Side-chain swaps in a nanobody against a RidA family protein

A glutamate projects from a helix of the target, a RidA family protein from Alphaproteobacteria, and meets residues from all three binding loops (CDRs) of a 121-residue nanobody. Two more glutamates, a hydrophobic patch and a serine-bearing loop lie nearby. Every structure and outcome here comes from computation rather than laboratory measurement.

Target sequence: MTVKLFTPPTLPKRGGYSQVCEVTSGKLILIAGQVPHDVNDKMVGEGSFEAQVEQVFRNLDAALKAAGGSMKSLVKIMNYCVASVSYEERMVYRTVRDRHVDTANPPVSTFIYVVRLAQPNWLFEMDAMAVIDG

Starting binder: QVQLQESGGGVVGPGGSLRLACAFSGRIPGISTMAWFRQTPGEERDFVAAILRRSGLASYGDFVEGRFTITRDNAKNTVNLQMNFLKPEDTADYYCAAHDKLEGPEGRQYWGQGTQVTVSS

Modelled complex:
Amino acid sequence: MTVKLFTPPTLPKRGGYSQVCEVTSGKLILIAGQVPHDVNDKMVGEGSFEAQVEQVFRNLDAALKAAGGSMKSLVKIMNYCVASVSYEERMVYRTVRDRHVDTANPPVSTFIYVVRLAQPNWLFEMDAMAVIDG
Amino acid sequence: QVQLQESGGGVVGPGGSLRLACAFSGRIPGISTMAWFRQTPGEERDFVAAILRRSGLASYGDFVEGRFTITRDNAKNTVNLQMNFLKPEDTADYYCAAHDKLEGPEGRQYWGQGTQVTVSS
């Protein structure tokens, strides 16, 4: 098996992500931080956390396809969210995530709050790793 | 500046259903999210469900396991929690919450006074 995503019995089971990813072979794909801009570099979803998360996932899908993969190729995502996003909005992020990622074998995940992102109107950014040829 | 009032709590047998309602009044335009939390004595408040006011997109705590549904009615300024297949471990004080994004740099969370749900054998 090229990629094994699992939660060992020594760690808590969490909804929507795996605790561990073991990779033994395949092409490692590193994906730069995706931001809420479209292909023409236009801001999408200004003032809307939900809309920005949706655009960031669309950009991730585009990057994965360009590398010859899909959302099923994801092994890790790193989520960066600005402090002005409420706890409840962050919880609704999980619903958006689950419409995009492979929920049967979800990637490992980190979600943190940051002081700010590179542009003042960005509420969310995500980088990722994928493995192709599994 | 935002007042929340819960209703619909009560006593029900295992497997039963209850519908909680929460009405907001005051400065509504800044409210971005509405939510339900619960608390048993001596424990931290647990997240039950949240809904975005504008889009209606919702999320639930893991323990809900598809048994509860949060809805909102923006015309009536209400949020509701339909609770089905209730278990004794769902016994708690249930609190409505609303977040006003326009109050300060991180917004402000408002809480209701709570409504008791008891699931008794």
């Amino acid at each position: 098996m090229t990629v094994k995503l699992f939660t060992p019995p020594t760690l808590p089971k969490r909804g929507g992500y795996s605790q561990v990813c073991e990779v033994t072979s395949g092409k490692l794909i590193l994906i730069a931080g995706q931001v809420p801009h479209d292909v023409n570099d236009k801001m999408v979803g200004e003032g809307s956390f939900e809309a920005q998360v949706e655009q960031v996932f669309r950009n991730l899908d585009a990057a994965l396809k360009a590398a010859g993969g899909s959302m099923k190729s994801l092994v890790k995502i790193m989520n960066y969210c600005v402090a002005s996003v409420s706890y409840e909005e962050r919880m609704v992020y999980r619903t958006v995530r689950d419409r995009h990622v492979d929920t049967a074998n979800p990637p490992v995940s980190t979600f943190i709050y940051v002081v700010r992102l590179a542009q003042p109107n960005w509420l969310f950014e995500m980088d990722a790793m994928a493995v192709i040829d599994g | 500046q935002v007042q929340l009032q819960e209703s619909g709590g009560g006593v029900v047998g295992p497997g039963g259903s209850l519908r909680l309602a929460c009405a907001f009044s005051g400065r509504i335009p800044g409210i971005s999210t509405m939510a339900w939390f619960r608390q048993t004595p001596g424990e931290e408040r647990d997240f039950v469900a949240a809904i975005l006011r504008r889009s209606g997109l919702a999320s639930y705590g893991d323990f809900v396991e598809g048994r509860f549904t949060i809805t909102r009615d923006n015309a009536k300024n209400t949020v509701n929690l339909q609770m089905n297949f209730l278990k004794p471990e769902d016994t708690a004080d249930y609190y409505c919450a609303a977040h006003d994004k326009l109050e300060g740099p991180e917004g402000r969370q408002y809480w209701g006074q709570g409504t008791q749900v008891t699931v008794s054998s």

Numbering is sequential along each chain, not by an antibody scheme. The central glutamate is target Glu88. The binder's CDR2 lies across target Glu50, Val92 and Thr95, while its framework covers target Tyr87 and Met91. Each candidate is made from, and compared with, the best design so far, called the template.

1. The swap A35H replaces a CDR1 alanine that only grazes target Glu88. The predicted effect is strongly detrimental, and the template stands. The candidate cannot be placed reliably on the target, possibly because an imidazole ring needs more room than this position offers.

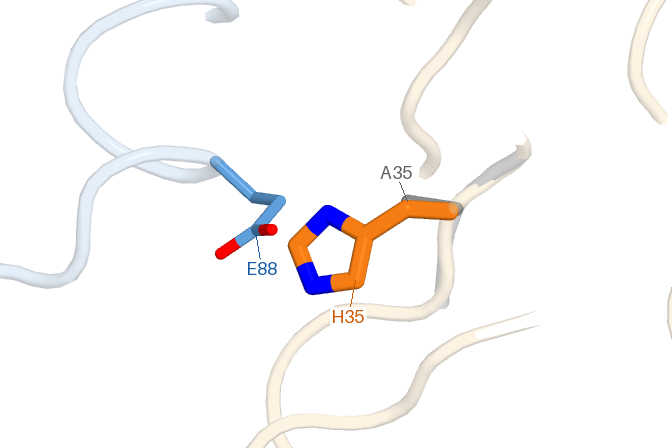
A35H overlaid on the template's pose near target Glu88, with the old side chain gray, the new one orange and the target blue. Here and below, any dashes link polar atoms that lie close in one sampled model; the discussion ignores those that don't recur across predictions.

2. Q109R changes a CDR3 glutamine that hydrogen-bonds to target Glu88. Introducing it increases the predicted affinity, and this candidate becomes the template. Arg109 forms a salt bridge with Glu88, and binder Glu106 gains contact with target Ala83. Pairing the carboxylate with a positive group instead of a neutral amide probably explains the gain.

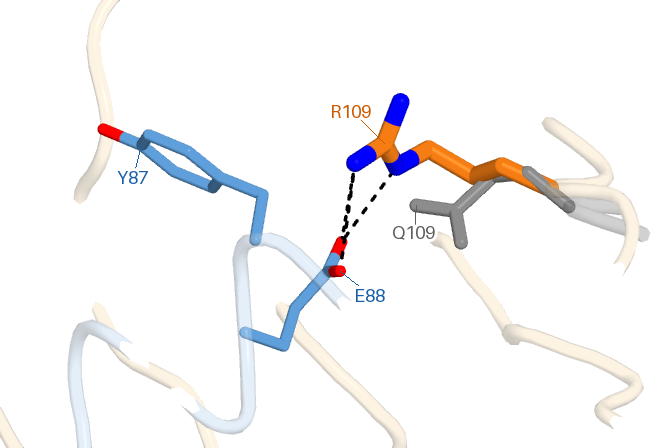
Q109R beside target Tyr87 and Glu88.

3. L57D+R109Y alters a CDR2 leucine resting against target Glu50, Val92 and Thr95, along with the arginine paired with target Glu88. Modelled association is strongly disfavored relative to the template, and no dependable arrangement emerges. Aspartate may repel Glu50, and tyrosine cannot keep the salt bridge, so either swap could be responsible.

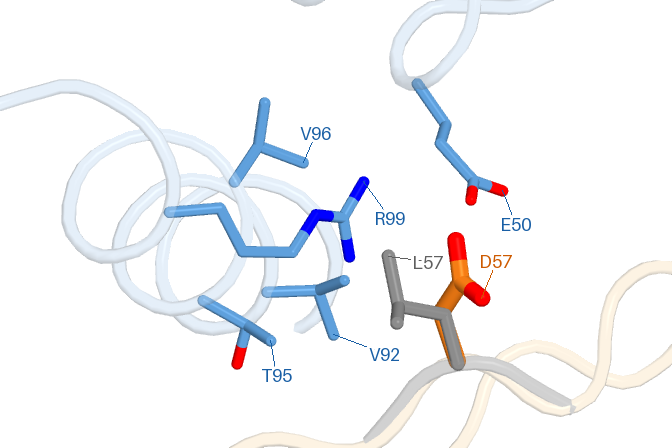
L57D overlaid on the template's pose, with target Glu50, Val92 and Thr95.

4. A35G+L57V shortens two binder residues: Ala35, which in this template touches target Glu88, and Leu57, which contacts target Glu50, Val92 and Thr95. Predicted affinity is greatly diminished, and the binding geometry is uncertain. Smaller side chains may leave gaps, and glycine may loosen the backbone, but the two effects cannot be separated.

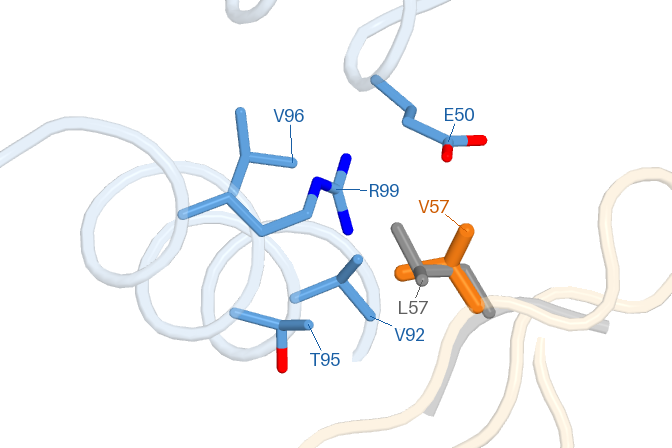
L57V among target Glu50, Val92 and Thr95.

5. R108Y replaces a CDR3 arginine that has no consistent contact with the target. The computed verdict is strongly detrimental, with no trustworthy placement of the binder. Direct contacts do not explain this result; the arginine might support the loop's shape or add useful charge near an acidic surface.

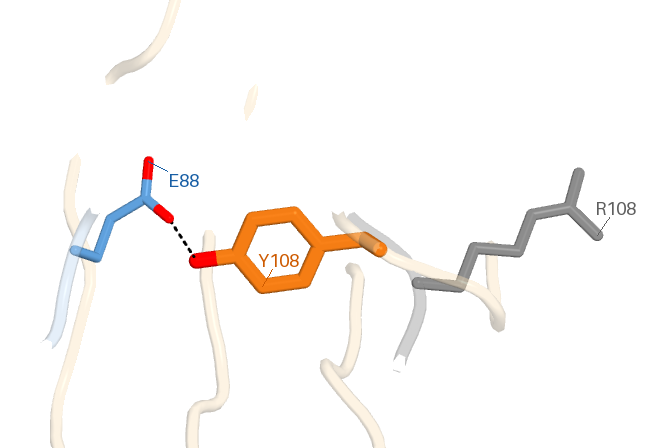
R108Y with target Glu88.

6. R109I puts a branched hydrocarbon in place of the arginine that bridges to target Glu88. The swap sharply decreases predicted affinity and leaves the complex poorly defined. Isoleucine offers the carboxylate neither a charge nor a hydrogen bond, which suggests that this position needs a polar partner for Glu88.

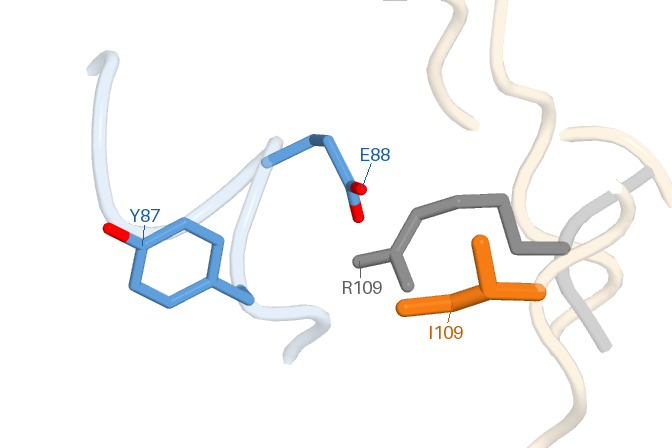
R109I beside target Tyr87 and Glu88.

7. H99R changes a CDR3 histidine lying against target Ser86. Predicted association is favored over the template, so the swap is carried forward with Q109R. Binder Arg99 keeps the Ser86 contact and adds its own salt bridge to target Glu88, the likely source of the improvement. Binder Lys101 gains a hydrogen bond to the backbone of target Ser84, and binder Glu106 shifts from target Ala83 to Ser84. Meanwhile, binder Ala35 and Leu52 lose touch with target Glu88 and Glu89, respectively.

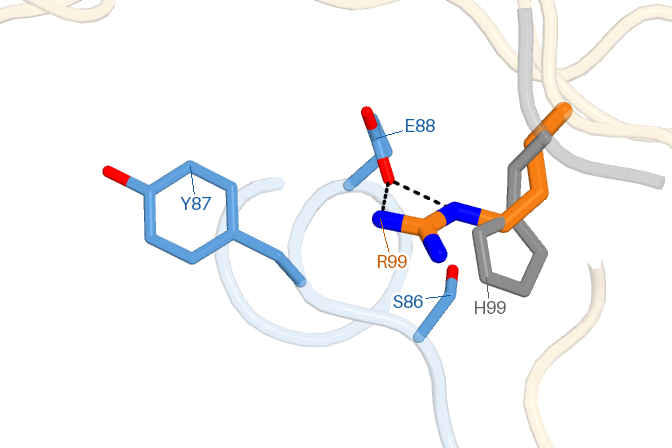
H99R with target Ser86, Tyr87 and Glu88.

8. E106D removes one methylene from the CDR3 glutamate that leans on target Ser84. Computed affinity is diminished, and the template keeps its glutamate. Asp106 makes no lasting contact with the target. Since the charge is unchanged, shorter reach is the simplest explanation.

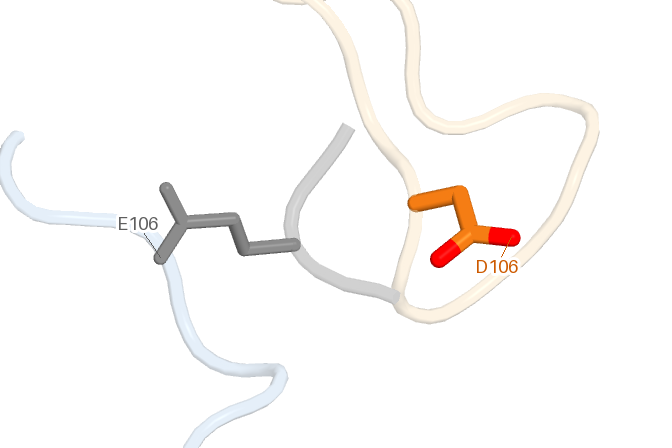
E106D, with the template overlaid on the candidate's pose and no target residue near enough to draw.

9. S55R+K101Y changes two polar contacts. Ser55 in CDR2 hydrogen-bonds to target Glu50, while Lys101 in CDR3 pairs with target Glu89 and bonds to the backbone of target Ser84. The combination is predicted to be highly detrimental and yields no reliable complex. Losing the lysine's salt bridge is a plausible cause, although a bulky arginine at position 55 may also interfere.

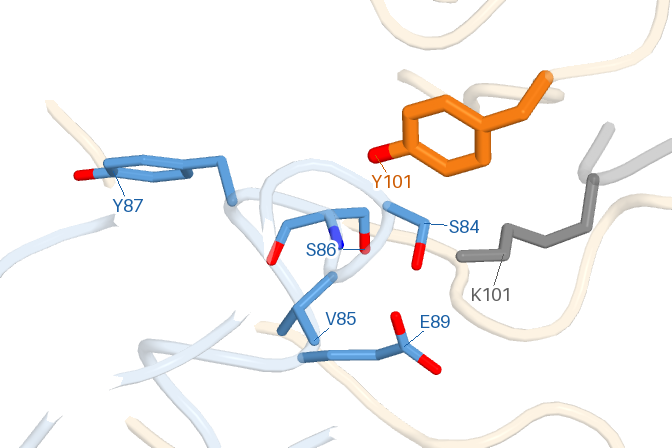
K101Y overlaid on the template's pose, near target Ser84, Ser86 and Glu89.

10. R109N exchanges the arginine paired with target Glu88 for a short, neutral amide. Introducing it greatly lowers the expected affinity, and the binder's position is unresolved. Glutamine, also an amide, reaches Glu88 in the starting design, so length appears to matter here as well as polarity.

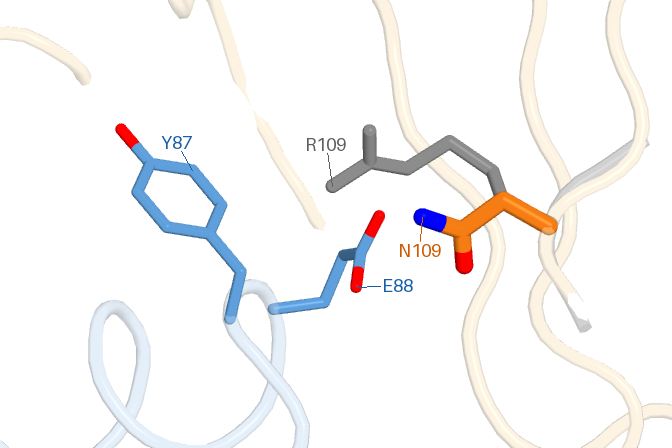
R109N overlaid on the template's pose, beside target Tyr87 and Glu88.

11. T33K+A50F enlarges two small residues, in CDR1 and CDR2 respectively, that both sit against target Glu88. For this candidate, modelled association is heavily disfavored, and no convincing fit is found. Crowding around the glutamate seems likely, though the pair does not reveal how much each swap contributes.

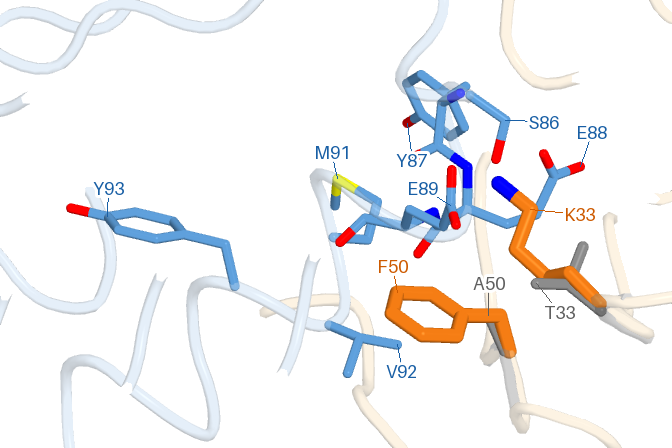
T33K+A50F overlaid on the template's pose, with target Glu88 and neighbors including Tyr87, Met91 and Val92.

12. P105D+R109E puts acids in place of a CDR3 proline that just brushes target Ser84 and the arginine that bridges to target Glu88. Predicted affinity falls far below the template's, with no well-defined complex. Glu109 would be expected to repel Glu88, and removing the proline may also make the loop more flexible.

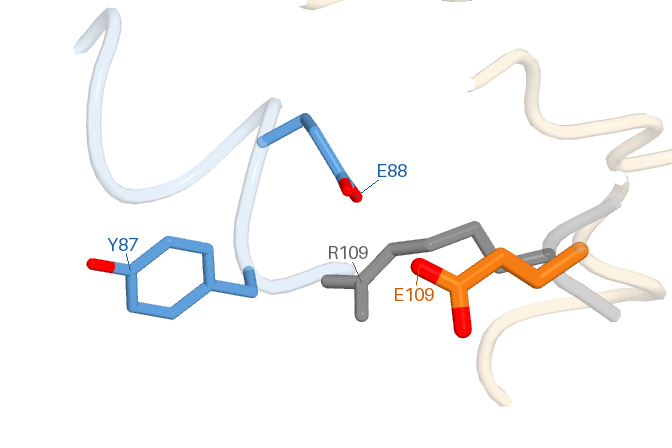
R109E beside target Tyr87 and Glu88.

13. R99K keeps the positive charge of binder Arg99, which contacts target Ser86 and pairs with target Glu88. The computed effect is severely detrimental, and the new contacts cannot be assigned with confidence. Charge alone seems insufficient. Arginine and the original histidine both carry flat, nitrogen-containing groups, which may fit here in a way that lysine's ammonium tip cannot.

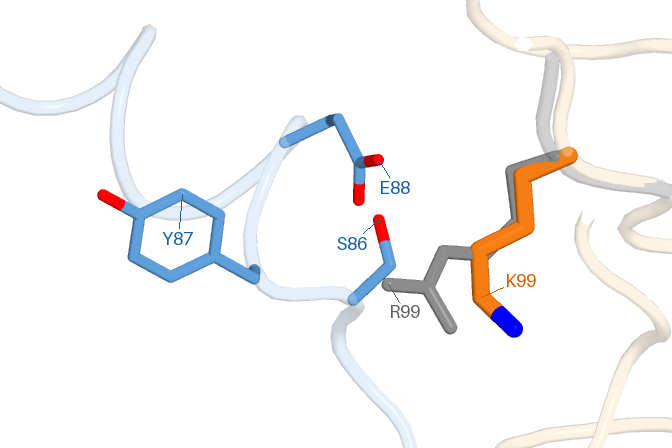
R99K with target Ser86, Tyr87 and Glu88.

14. T33K, now alone, replaces the CDR1 threonine touching target Glu88. It decreases predicted affinity steeply, leaving no settled binding mode. This swap is therefore harmful without A50F, whose own effect remains unknown. A positive charge near the glutamate apparently cannot compensate for a side chain too long for the space.

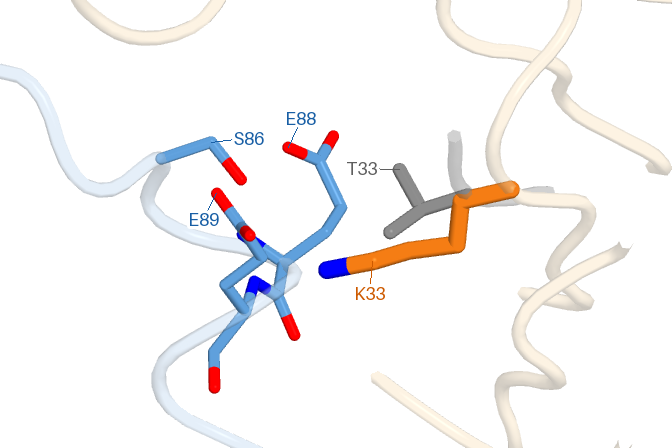
T33K near target Ser86, Glu88 and Glu89.

15. R53L+R109Q replaces a CDR2 arginine with no persistent target contact and returns the arginine paired with target Glu88 to glutamine. Predicted association is disfavored relative to the template. Leu53 likewise finds no steady partner, Gln109 hydrogen-bonds to Glu88, and binder Glu106 loses its contact with target Ser84. Giving up the salt bridge is a likely cause, consistent with candidate 2, but R53L may contribute.

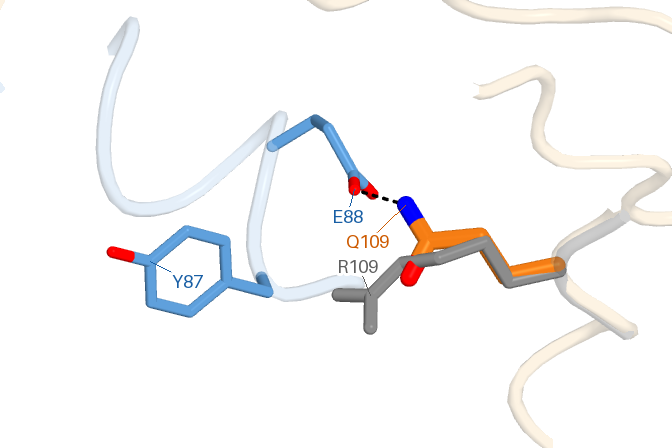
R109Q beside target Tyr87 and Glu88.

16. R99F substitutes an aromatic ring for the binder arginine that engages target Ser86 and Glu88. Modelled affinity is much diminished, and the binder has no credible placement. Phenylalanine is flat but cannot donate hydrogen bonds. Together with the lysine result, this suggests that the position depends on both shape and polarity.

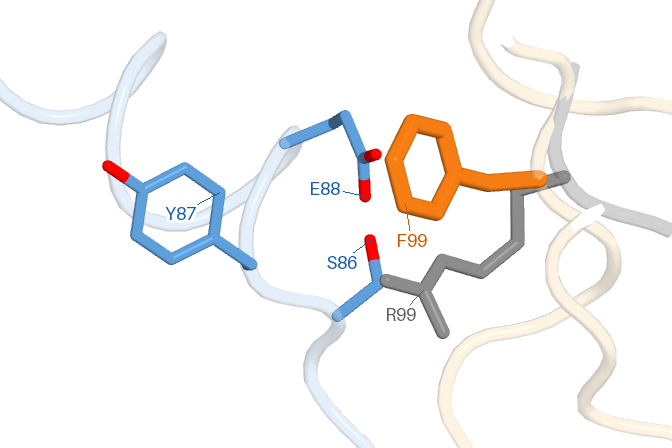
R99F overlaid on the template's pose, with target Ser86, Tyr87 and Glu88.

17. L52I moves the branch point of a CDR2 side chain lying on target Glu50 and Val92. The predicted effect is inconsequential, and the template keeps leucine. Ile52 preserves both contacts and adds one with target Glu89. Either hydrocarbon apparently covers this surface about equally well.

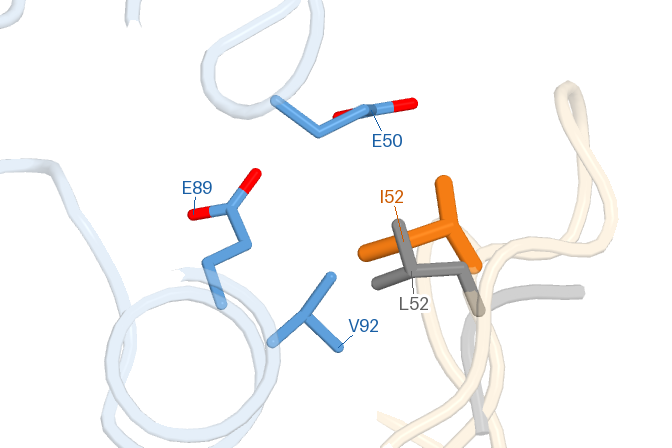
L52I among target Glu50, Glu89 and Val92.

18. L57T+S59A alters two CDR2 residues. Leu57 contacts target Glu50, Val92 and Thr95, while Ser59 touches Val92 and hydrogen-bonds to the backbone of target Met91. Introducing the pair increases predicted affinity, making this candidate the template. Thr57 keeps the leucine's contacts and adds a hydrogen bond to Glu50, and Ala59 nestles against Met91 and Val92. The serine's hydrogen bond is lost, as are those from the binder's Tyr60 backbone to target Arg94 and from binder Asp62 to the target's Gly15 backbone. The new bond and nonpolar packing may outweigh these losses, but neither swap can be credited alone.

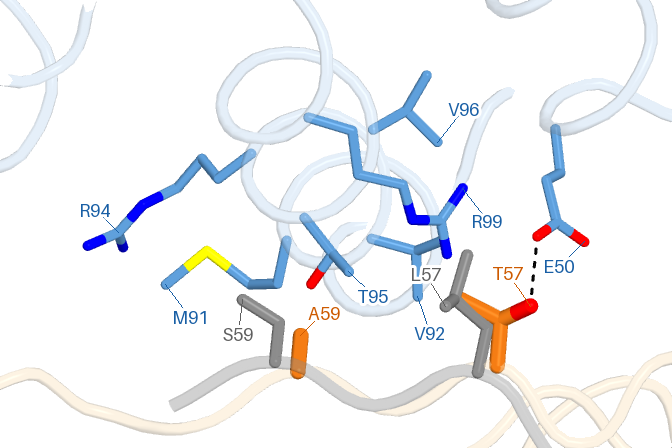
L57T+S59A with target Glu50, Met91, Val92, Arg94 and Thr95.

The best design overall is candidate 18, which carries L57T+S59A+H99R+Q109R and is predicted to bind far better than the starting nanobody, with a confidently modelled interface.

Final binder: QVQLQESGGGVVGPGGSLRLACAFSGRIPGISTMAWFRQTPGEERDFVAAILRRSGTAAYGDFVEGRFTITRDNAKNTVNLQMNFLKPEDTADYYCAARDKLEGPEGRRYWGQGTQVTVSS

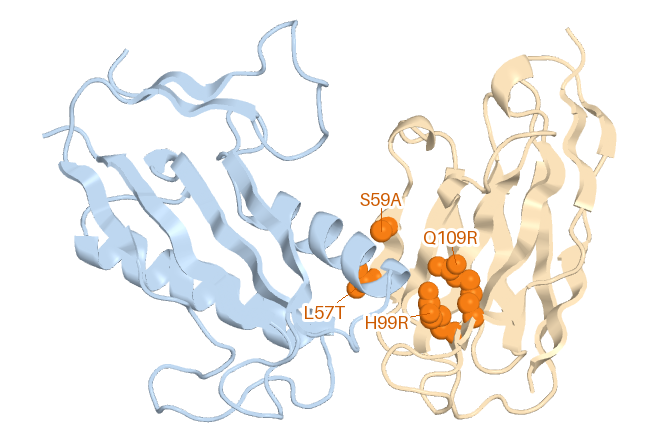
The whole final complex, with the target pale blue, the binder pale orange and the side chains that differ from the start as orange spheres.

The predictions favor a binder that meets target Glu88 with arginines at CDR3 positions 99 and 109, while keeping small residues, Thr33, Ala35 and Ala50, around that glutamate. Elsewhere in CDR3, the favored design has Lys101 paired with target Glu89 and a glutamate at 106 long enough to reach target Ser84. It also retains Arg108, whose role the contacts leave unexplained.

In CDR2, the predictions accept leucine or isoleucine at 52 and favor Thr57 with Ala59 as a pair. This arrangement offers the hydroxyls of binder Ser55 and Thr57 to target Glu50, and nonpolar surface to target Met91 and Val92. In the framework, Phe37 and Phe47 cover the target's Tyr87 and Met91 patch, and Asp62 pairs with target Arg94, although no swap tests these positions.

The predictions argue against bulky side chains at binder positions 33 and 35, and against short, hydrophobic or acidic replacements for the arginines facing target Glu88. Even swaps that conserve charge, R99K and E106D, lower the expected affinity, so reach and shape appear to matter alongside charge at this site.